Changing a minibinder against glutaredoxin, variant by variant

The target was glutaredoxin from Pancrustacea.

Target sequence: MVNNNKVVVFMKGVPEQPRCGFSNAVVQILRMHGVQYEAHDVLSDESLRQGIKDFSNWPTIPQVFINGEFVGGCDIMLQMHQSGDLIEELEKVGIKSALLLAKEKEDAEKKS

Starting binder: SEAERLAEFENLALTIFVRGFEEEDKPKAIRMLERERSRLKREVPEGNEEAVAMFNNLIRFLAQ

Computed backbone of the complex, before any changes:
């Protein structure tokens, strides 16, 4: 299960219906990148909610993991998205961001 | 490009949204998002539907 998705998100709600604004923001960032990810709704499981905070040593939800490593919550994801670092982190695990593919297509069209 | 312009609007929307929660001034964030949504429609009048939907989604969360 975990091996099929390099990106894992612990959030309030589900991607189709986020239950908090910060979880919604993470979903929007990942949508812009076209990333396939595994999502876990911590509101449906209190032991999961506390367990993931203890595991990551991070006090808030959402929490994003890439290739098993905690990357950050909403603020860090937004920072990485805006700096371009998120594109690089995704490439490290073999994921081509939709934003990178759009840039490559645009560059190819300019050369023709 | 148009795609870069759309991404710039979406990035700005996320920034306003997160700051609205951090500063606990949701009415201000809503007004800023509404202003930028209007600017988006004016500056990118075609192909803006997904970006506009994002603005609407963020405004809805702030208004809860």

All structures and binding outcomes here are a prediction model's presumably reasonable guesses, not measurements.

The first variant, F17W+E22Q, came out behind the starting design in the prediction. On helix 1, binder F17 had rested against target G21 and A25, while binder E22 sat near the like-charged target D75. The variant could not be placed reliably. Tryptophan may have been too bulky for that spot, outweighing any relief of charge repulsion, but the two effects could not be separated.

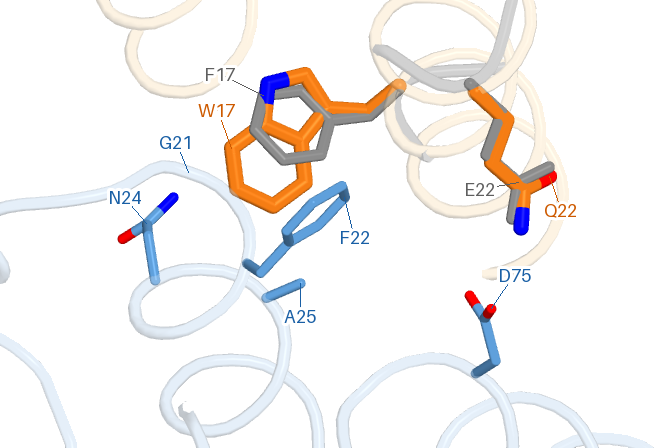
F17W+E22Q laid onto the starting pose, with old side chains in gray, new ones in orange, and target G21, F22, N24, A25 and D75 in blue. Each close-up shows one of several predicted models, with close polar atoms joined by dashes; the text follows the consensus of the predictions, so the two can differ.

T15V, on helix 1, was predicted to strengthen binding. The threonine had hydrogen-bonded to target Q82, which the valine only grazed, so the contacts did not explain the gain. One possibility is that the hydrogen bond was worth little, since polar groups must give up bonds to water to pair with each other. This variant became the baseline.

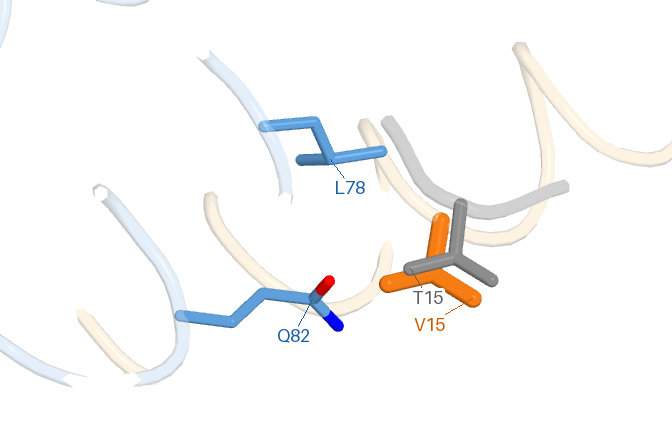
Binder T15V beside target L78 and Q82.

With A3K+M54S, predicted binding was much weaker than for the baseline. Binder A3 had no consistent partner, whereas binder M54, on helix 3, had lain against target Q28 and M32. No dependable pose emerged. Trading a long nonpolar side chain for a small polar one seemed the likelier cause, although the lysine could have contributed.

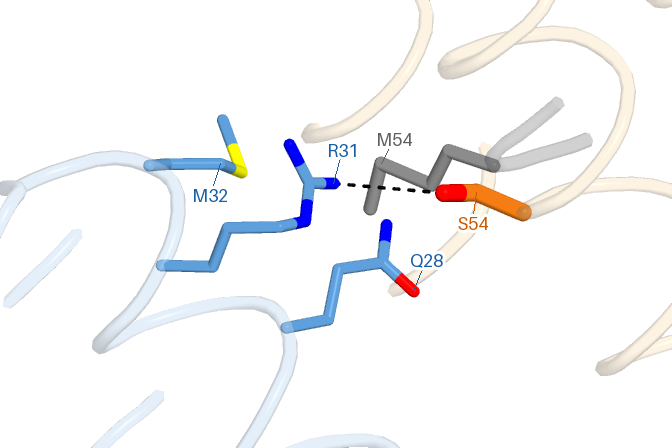
Binder M54S with target Q28, R31 and M32.

E10N+E22D sharply decreased predicted affinity. Binder E10, on helix 1, had formed a salt bridge with target R31 and leaned on target M32. The new arrangement was uncertain, but asparagine has no charge to offer an arginine, and aspartate at binder position 22 kept the negative charge that had sat near target D75. Either change could have mattered.

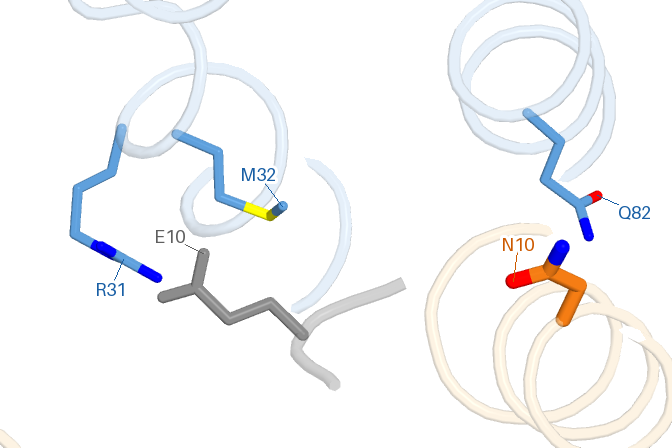
Binder E10N laid onto the baseline pose, with target R31, M32 and Q82.

F61R, near the end of helix 3, fell far behind in the prediction. The phenylalanine had covered target P18, C20, G21 and N24, where a loop runs into a helix, and without it the binder had no trustworthy placement. A flat nonpolar ring suits a surface of proline, cysteine and glycine, and a flexible, charged arginine probably could not stand in for it.

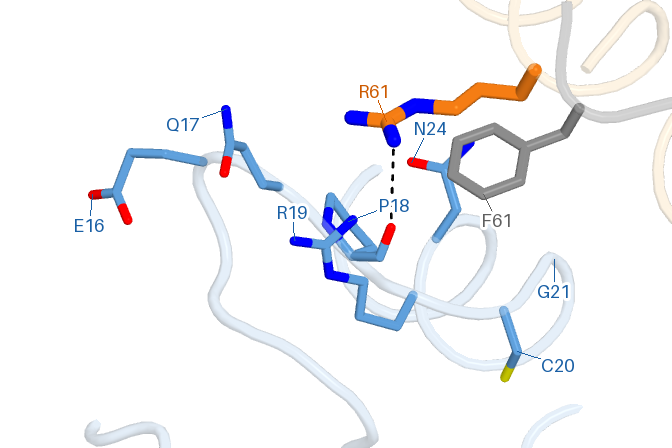
Binder F61R near target P18, R19, C20, G21 and N24.

Predicted binding was weaker with F17V. The ring had reached target G21 and A25, but valine only brushed A25. Nearby, binder V18 gained contact with target F22 and C74, and binder F21 with target C20. On helix 3, however, binder N57 lost its hydrogen bond to target Q28 and binder F61 left target P18. This suggested that the binder had shifted around the shorter side chain without recovering what it lost.

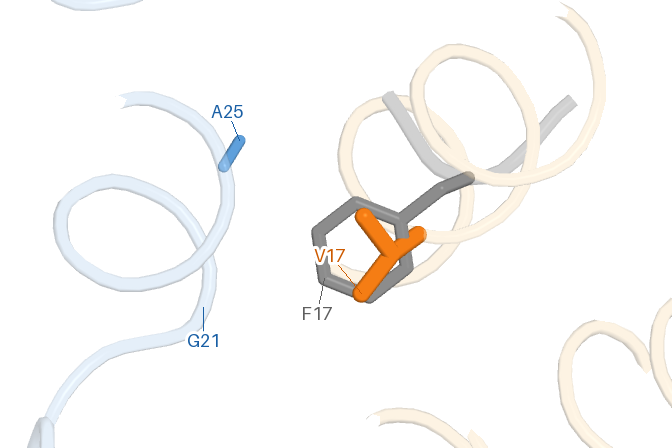
Binder F17V opposite target G21 and A25.

N57T was expected to hurt binding badly. This helix 3 asparagine hydrogen-bonded to target Q28 in the baseline, having paired with target N24 in the starting design. With threonine, the binding mode was unresolved. Threonine is polar too, but it is shorter and branches next to the backbone, so it may have lacked the reach and geometry of the amide.

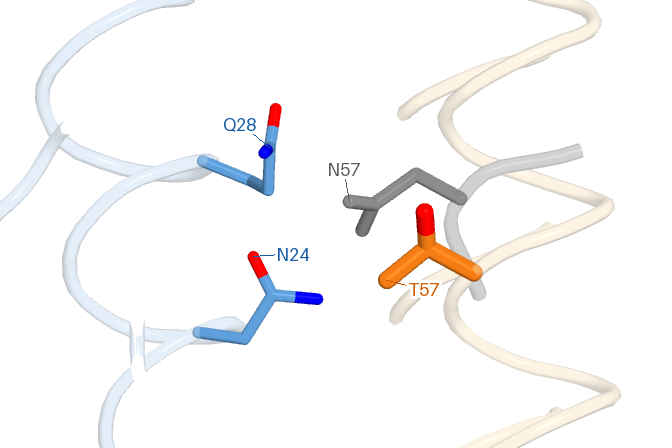
Binder N57T with target N24 and Q28.

E10V decreased predicted affinity. Valine kept the contact with target M32 but gave up the salt bridge to target R31. New contacts elsewhere, from the backbone of binder E2 to target E106, binder N11 to target Q82 and binder E22 to target F22, did not compensate. Because this change came alone, it gave cleaner evidence that the glutamate's charge was useful.

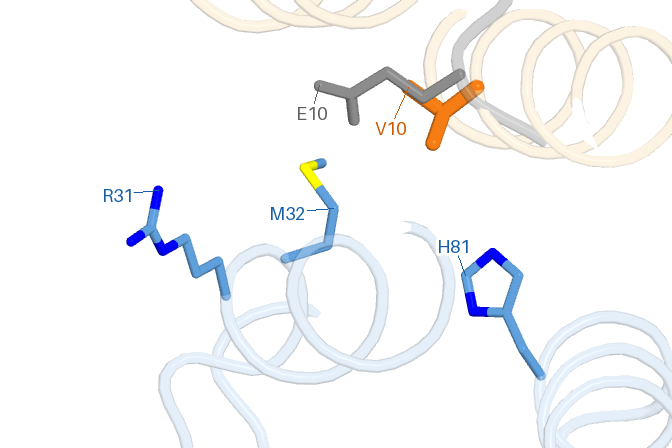
Binder E10V near target R31, M32 and H81.

N11K, on helix 1, was predicted to weaken binding. The asparagine had made a hydrogen bond to target H81, and the lysine variant was too uncertain in position for its contacts to be read. A long, positively charged side chain was plausibly a poor fit where a short neutral one had already reached the histidine.

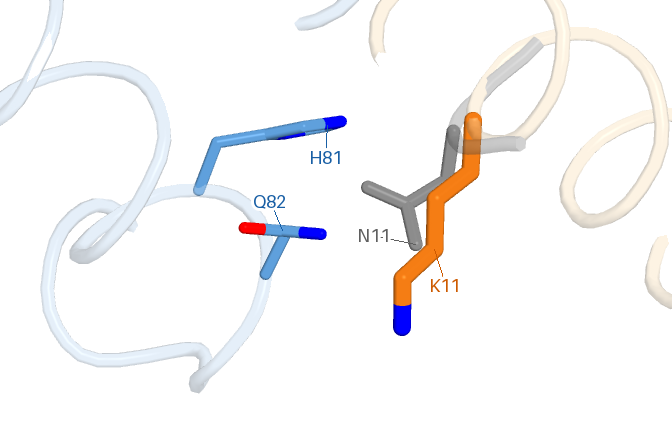
Binder N11K beside target H81 and Q82.

F17Q+L58H came out behind in the prediction. Binder Q17 still touched target G21 and hydrogen-bonded to its backbone, but no longer covered target A25. On helix 3, binder H58 hydrogen-bonded to target N24, which the leucine had hardly reached. Meanwhile, binder E10 lost contact with target M32 and binder N57 lost its bond to target Q28. The new polar contacts apparently did not repay those losses, though neither change could be blamed alone.

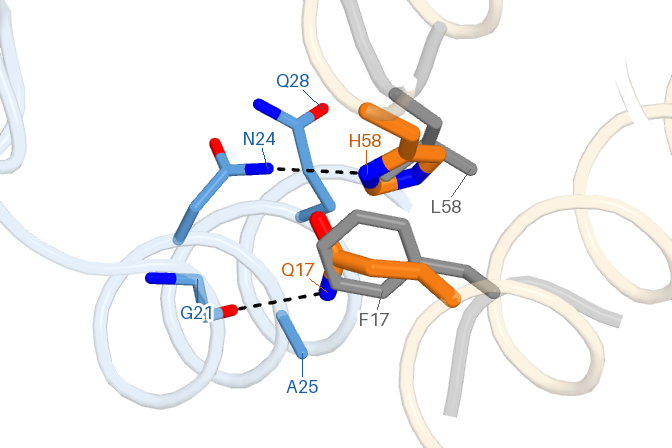
Binder F17Q+L58H with target G21, N24, A25 and Q28.

For E10D+E22I, predicted affinity decreased steeply. No reliable complex was obtained. Aspartate kept the charge of binder E10 but was one carbon shorter, perhaps too short to reach both target R31 and M32. Isoleucine removed the like charge near target D75, and whether that was a benefit or a further cost was hidden by the pairing.

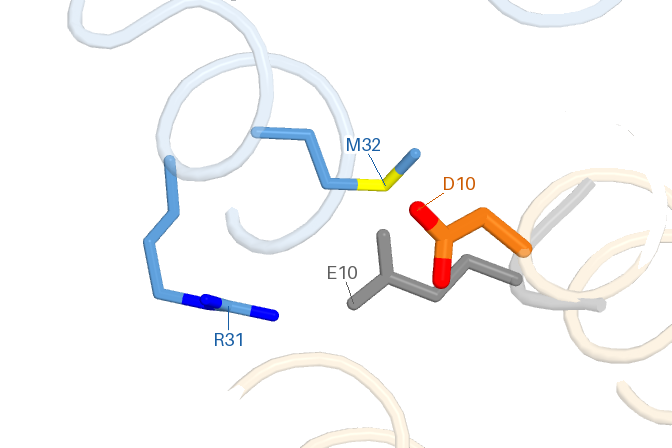
Binder E10D opposite target R31 and M32.

S1N+F61G gave weaker predicted binding. Binder S1, in the loop at the N-terminus, had hydrogen-bonded to target E106, and binder F61 had covered the patch around target P18 and C20. The variant's pose was doubtful. Glycine removes the ring entirely and tends to loosen helices, making it the more natural suspect, but an effect of S1N could not be excluded.

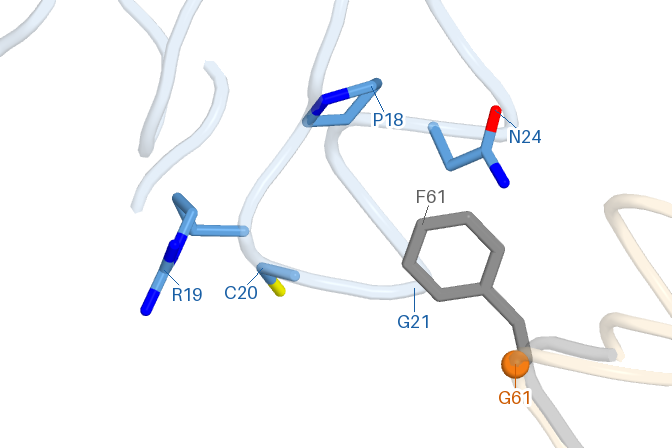
Binder F61G with target P18, R19, C20, G21 and N24.

M54R was predicted to weaken binding greatly. The methionine had fitted against target Q28 and M32, and the arginine variant found no convincing placement. A positive charge there may have been costly to bury, or repelled by the neighboring target R31. Like the earlier variant containing serine here, it pointed to a preference for a nonpolar side chain.

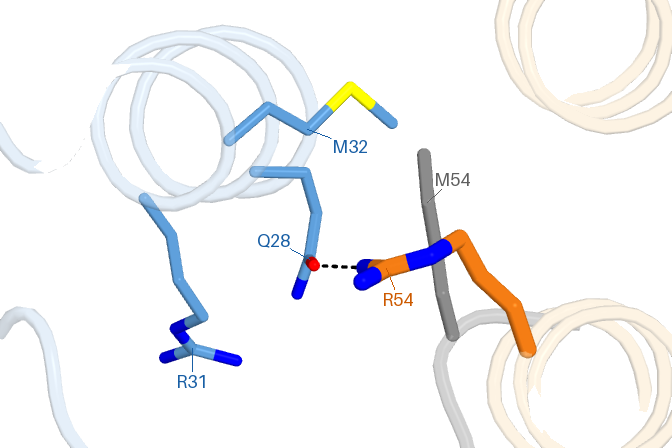
Binder M54R near target Q28, R31 and M32.

A3S+F21K landed far behind the baseline in the prediction. Binder A3 had made no lasting contact, while binder F21, on helix 1, had sat against target G21 and F22. The new contacts could not be assigned with confidence. Putting a charged lysine against that nonpolar surface was the more plausible problem, although it was not tested alone.

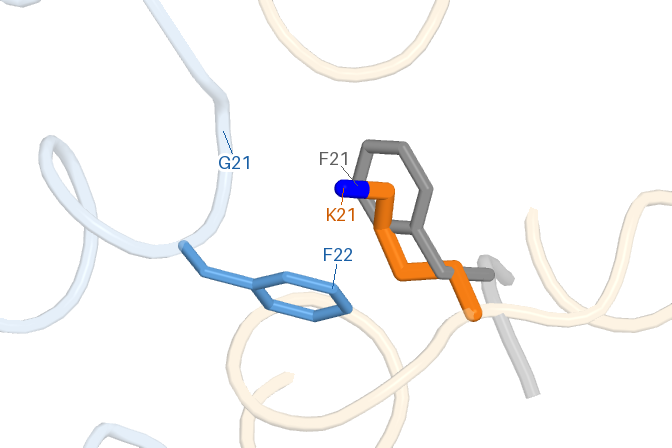
Binder F21K laid onto the baseline pose, with target G21 and F22.

A7Y, on helix 1, left predicted binding about the same. Alanine had only skimmed target M32 and L99, whereas tyrosine pressed against both and against target H81. The contacts did not explain why the fuller fit brought no benefit, a reminder that touching more of the target need not improve a design. The baseline kept its alanine.

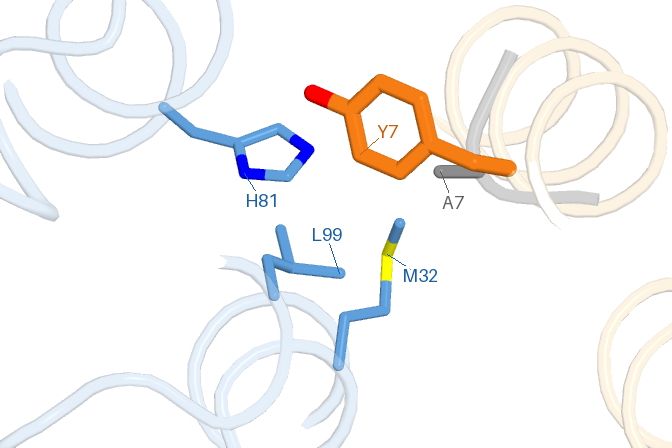
Binder A7Y among target M32, H81 and L99.

With F21L, predicted binding was much stronger. Leucine met the same target residues as phenylalanine had, G21 and F22, and the neighboring binder E22 gained contact with target F22. So small a difference in contacts did not fully explain so large a gain. Perhaps the smaller side chain, still nonpolar, let this end of helix 1 settle more comfortably. F21L joined T15V in the baseline.

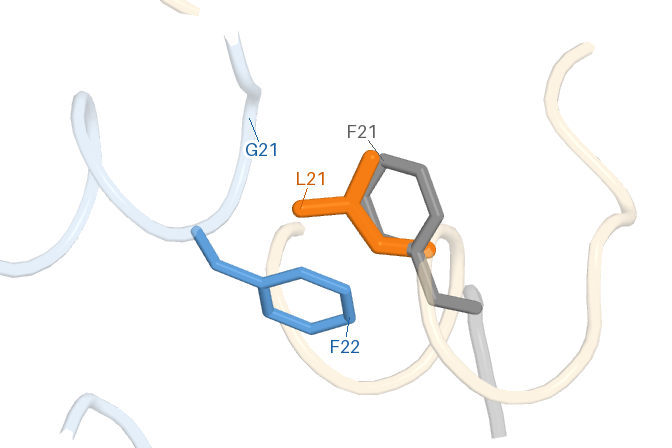
Binder F21L beside target G21 and F22.

E4L+N11T, both on helix 1, increased predicted affinity. Binder E4 had sat close to the like-charged target E106, whereas leucine lay against target A102, K103 and E106, presumably using the nonpolar parts of their side chains. Binder T11 kept the hydrogen bond to target H81 and also nestled against it. The backbone of binder S1 gained a hydrogen bond to target E106, while binder L14 lost contact with target I29 and L78, and binder F17 with target N24. Relieved repulsion and a closer fit at the histidine were both plausible reasons, so neither change earned sole credit. Both were kept.

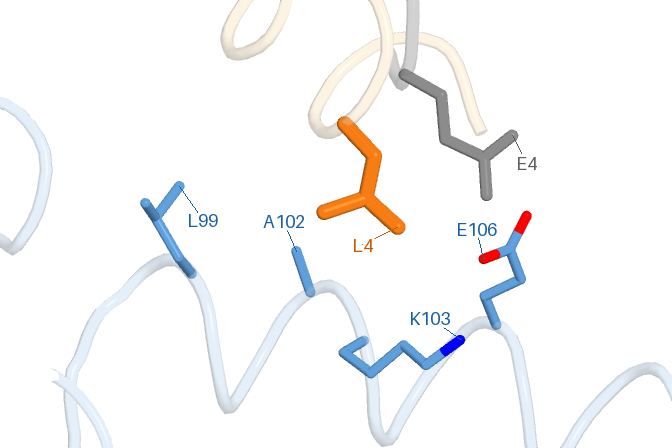
Binder E4L with target L99, A102, K103 and E106.

The best design overall carried E4L+N11T+T15V+F21L. It came out far ahead of the start in the prediction, with a confidently modelled interface.

Final binder: SEALRLAEFETLALVIFVRGLEEEDKPKAIRMLERERSRLKREVPEGNEEAVAMFNNLIRFLAQ

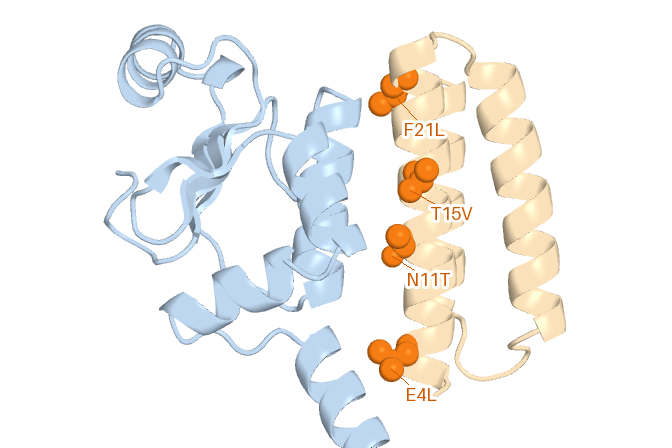
The whole final complex, with the target in pale blue, the binder in pale orange, and the side chains of E4L, N11T, T15V and F21L as orange spheres.

Overall, the predictions favored well-sized nonpolar side chains over the target surface formed by P18, C20, G21, F22 and A25. On the binder, that meant phenylalanine at positions 17 and 61 and leucine at 21, with methionine at 54 reaching toward target Q28. Valine was preferred to threonine at binder position 15, and in the final model it joined binder V18 against target L78.

Around these contacts, the predictions favored a few specific polar partners: glutamate at binder position 10 for target R31, asparagine at 57 for target N24 or Q28, and a short neutral hydrogen-bonding residue at 11 for target H81. Leucine at binder position 4 was supported only together with threonine at 11. Binder L14, V18 and E50, the last also salt-bridged to target R31, belonged to the interface but were never varied. Binder E22 was never changed alone, so the cost of its charge near target D75 remained open.

The predictions argued against positive charges at binder positions 11, 54 and 61, and probably 21, as well as against shrinking F17, removing the charge of E10 or shortening N57. They also gave no reason to add a hydrogen bond or extra bulk for its own sake.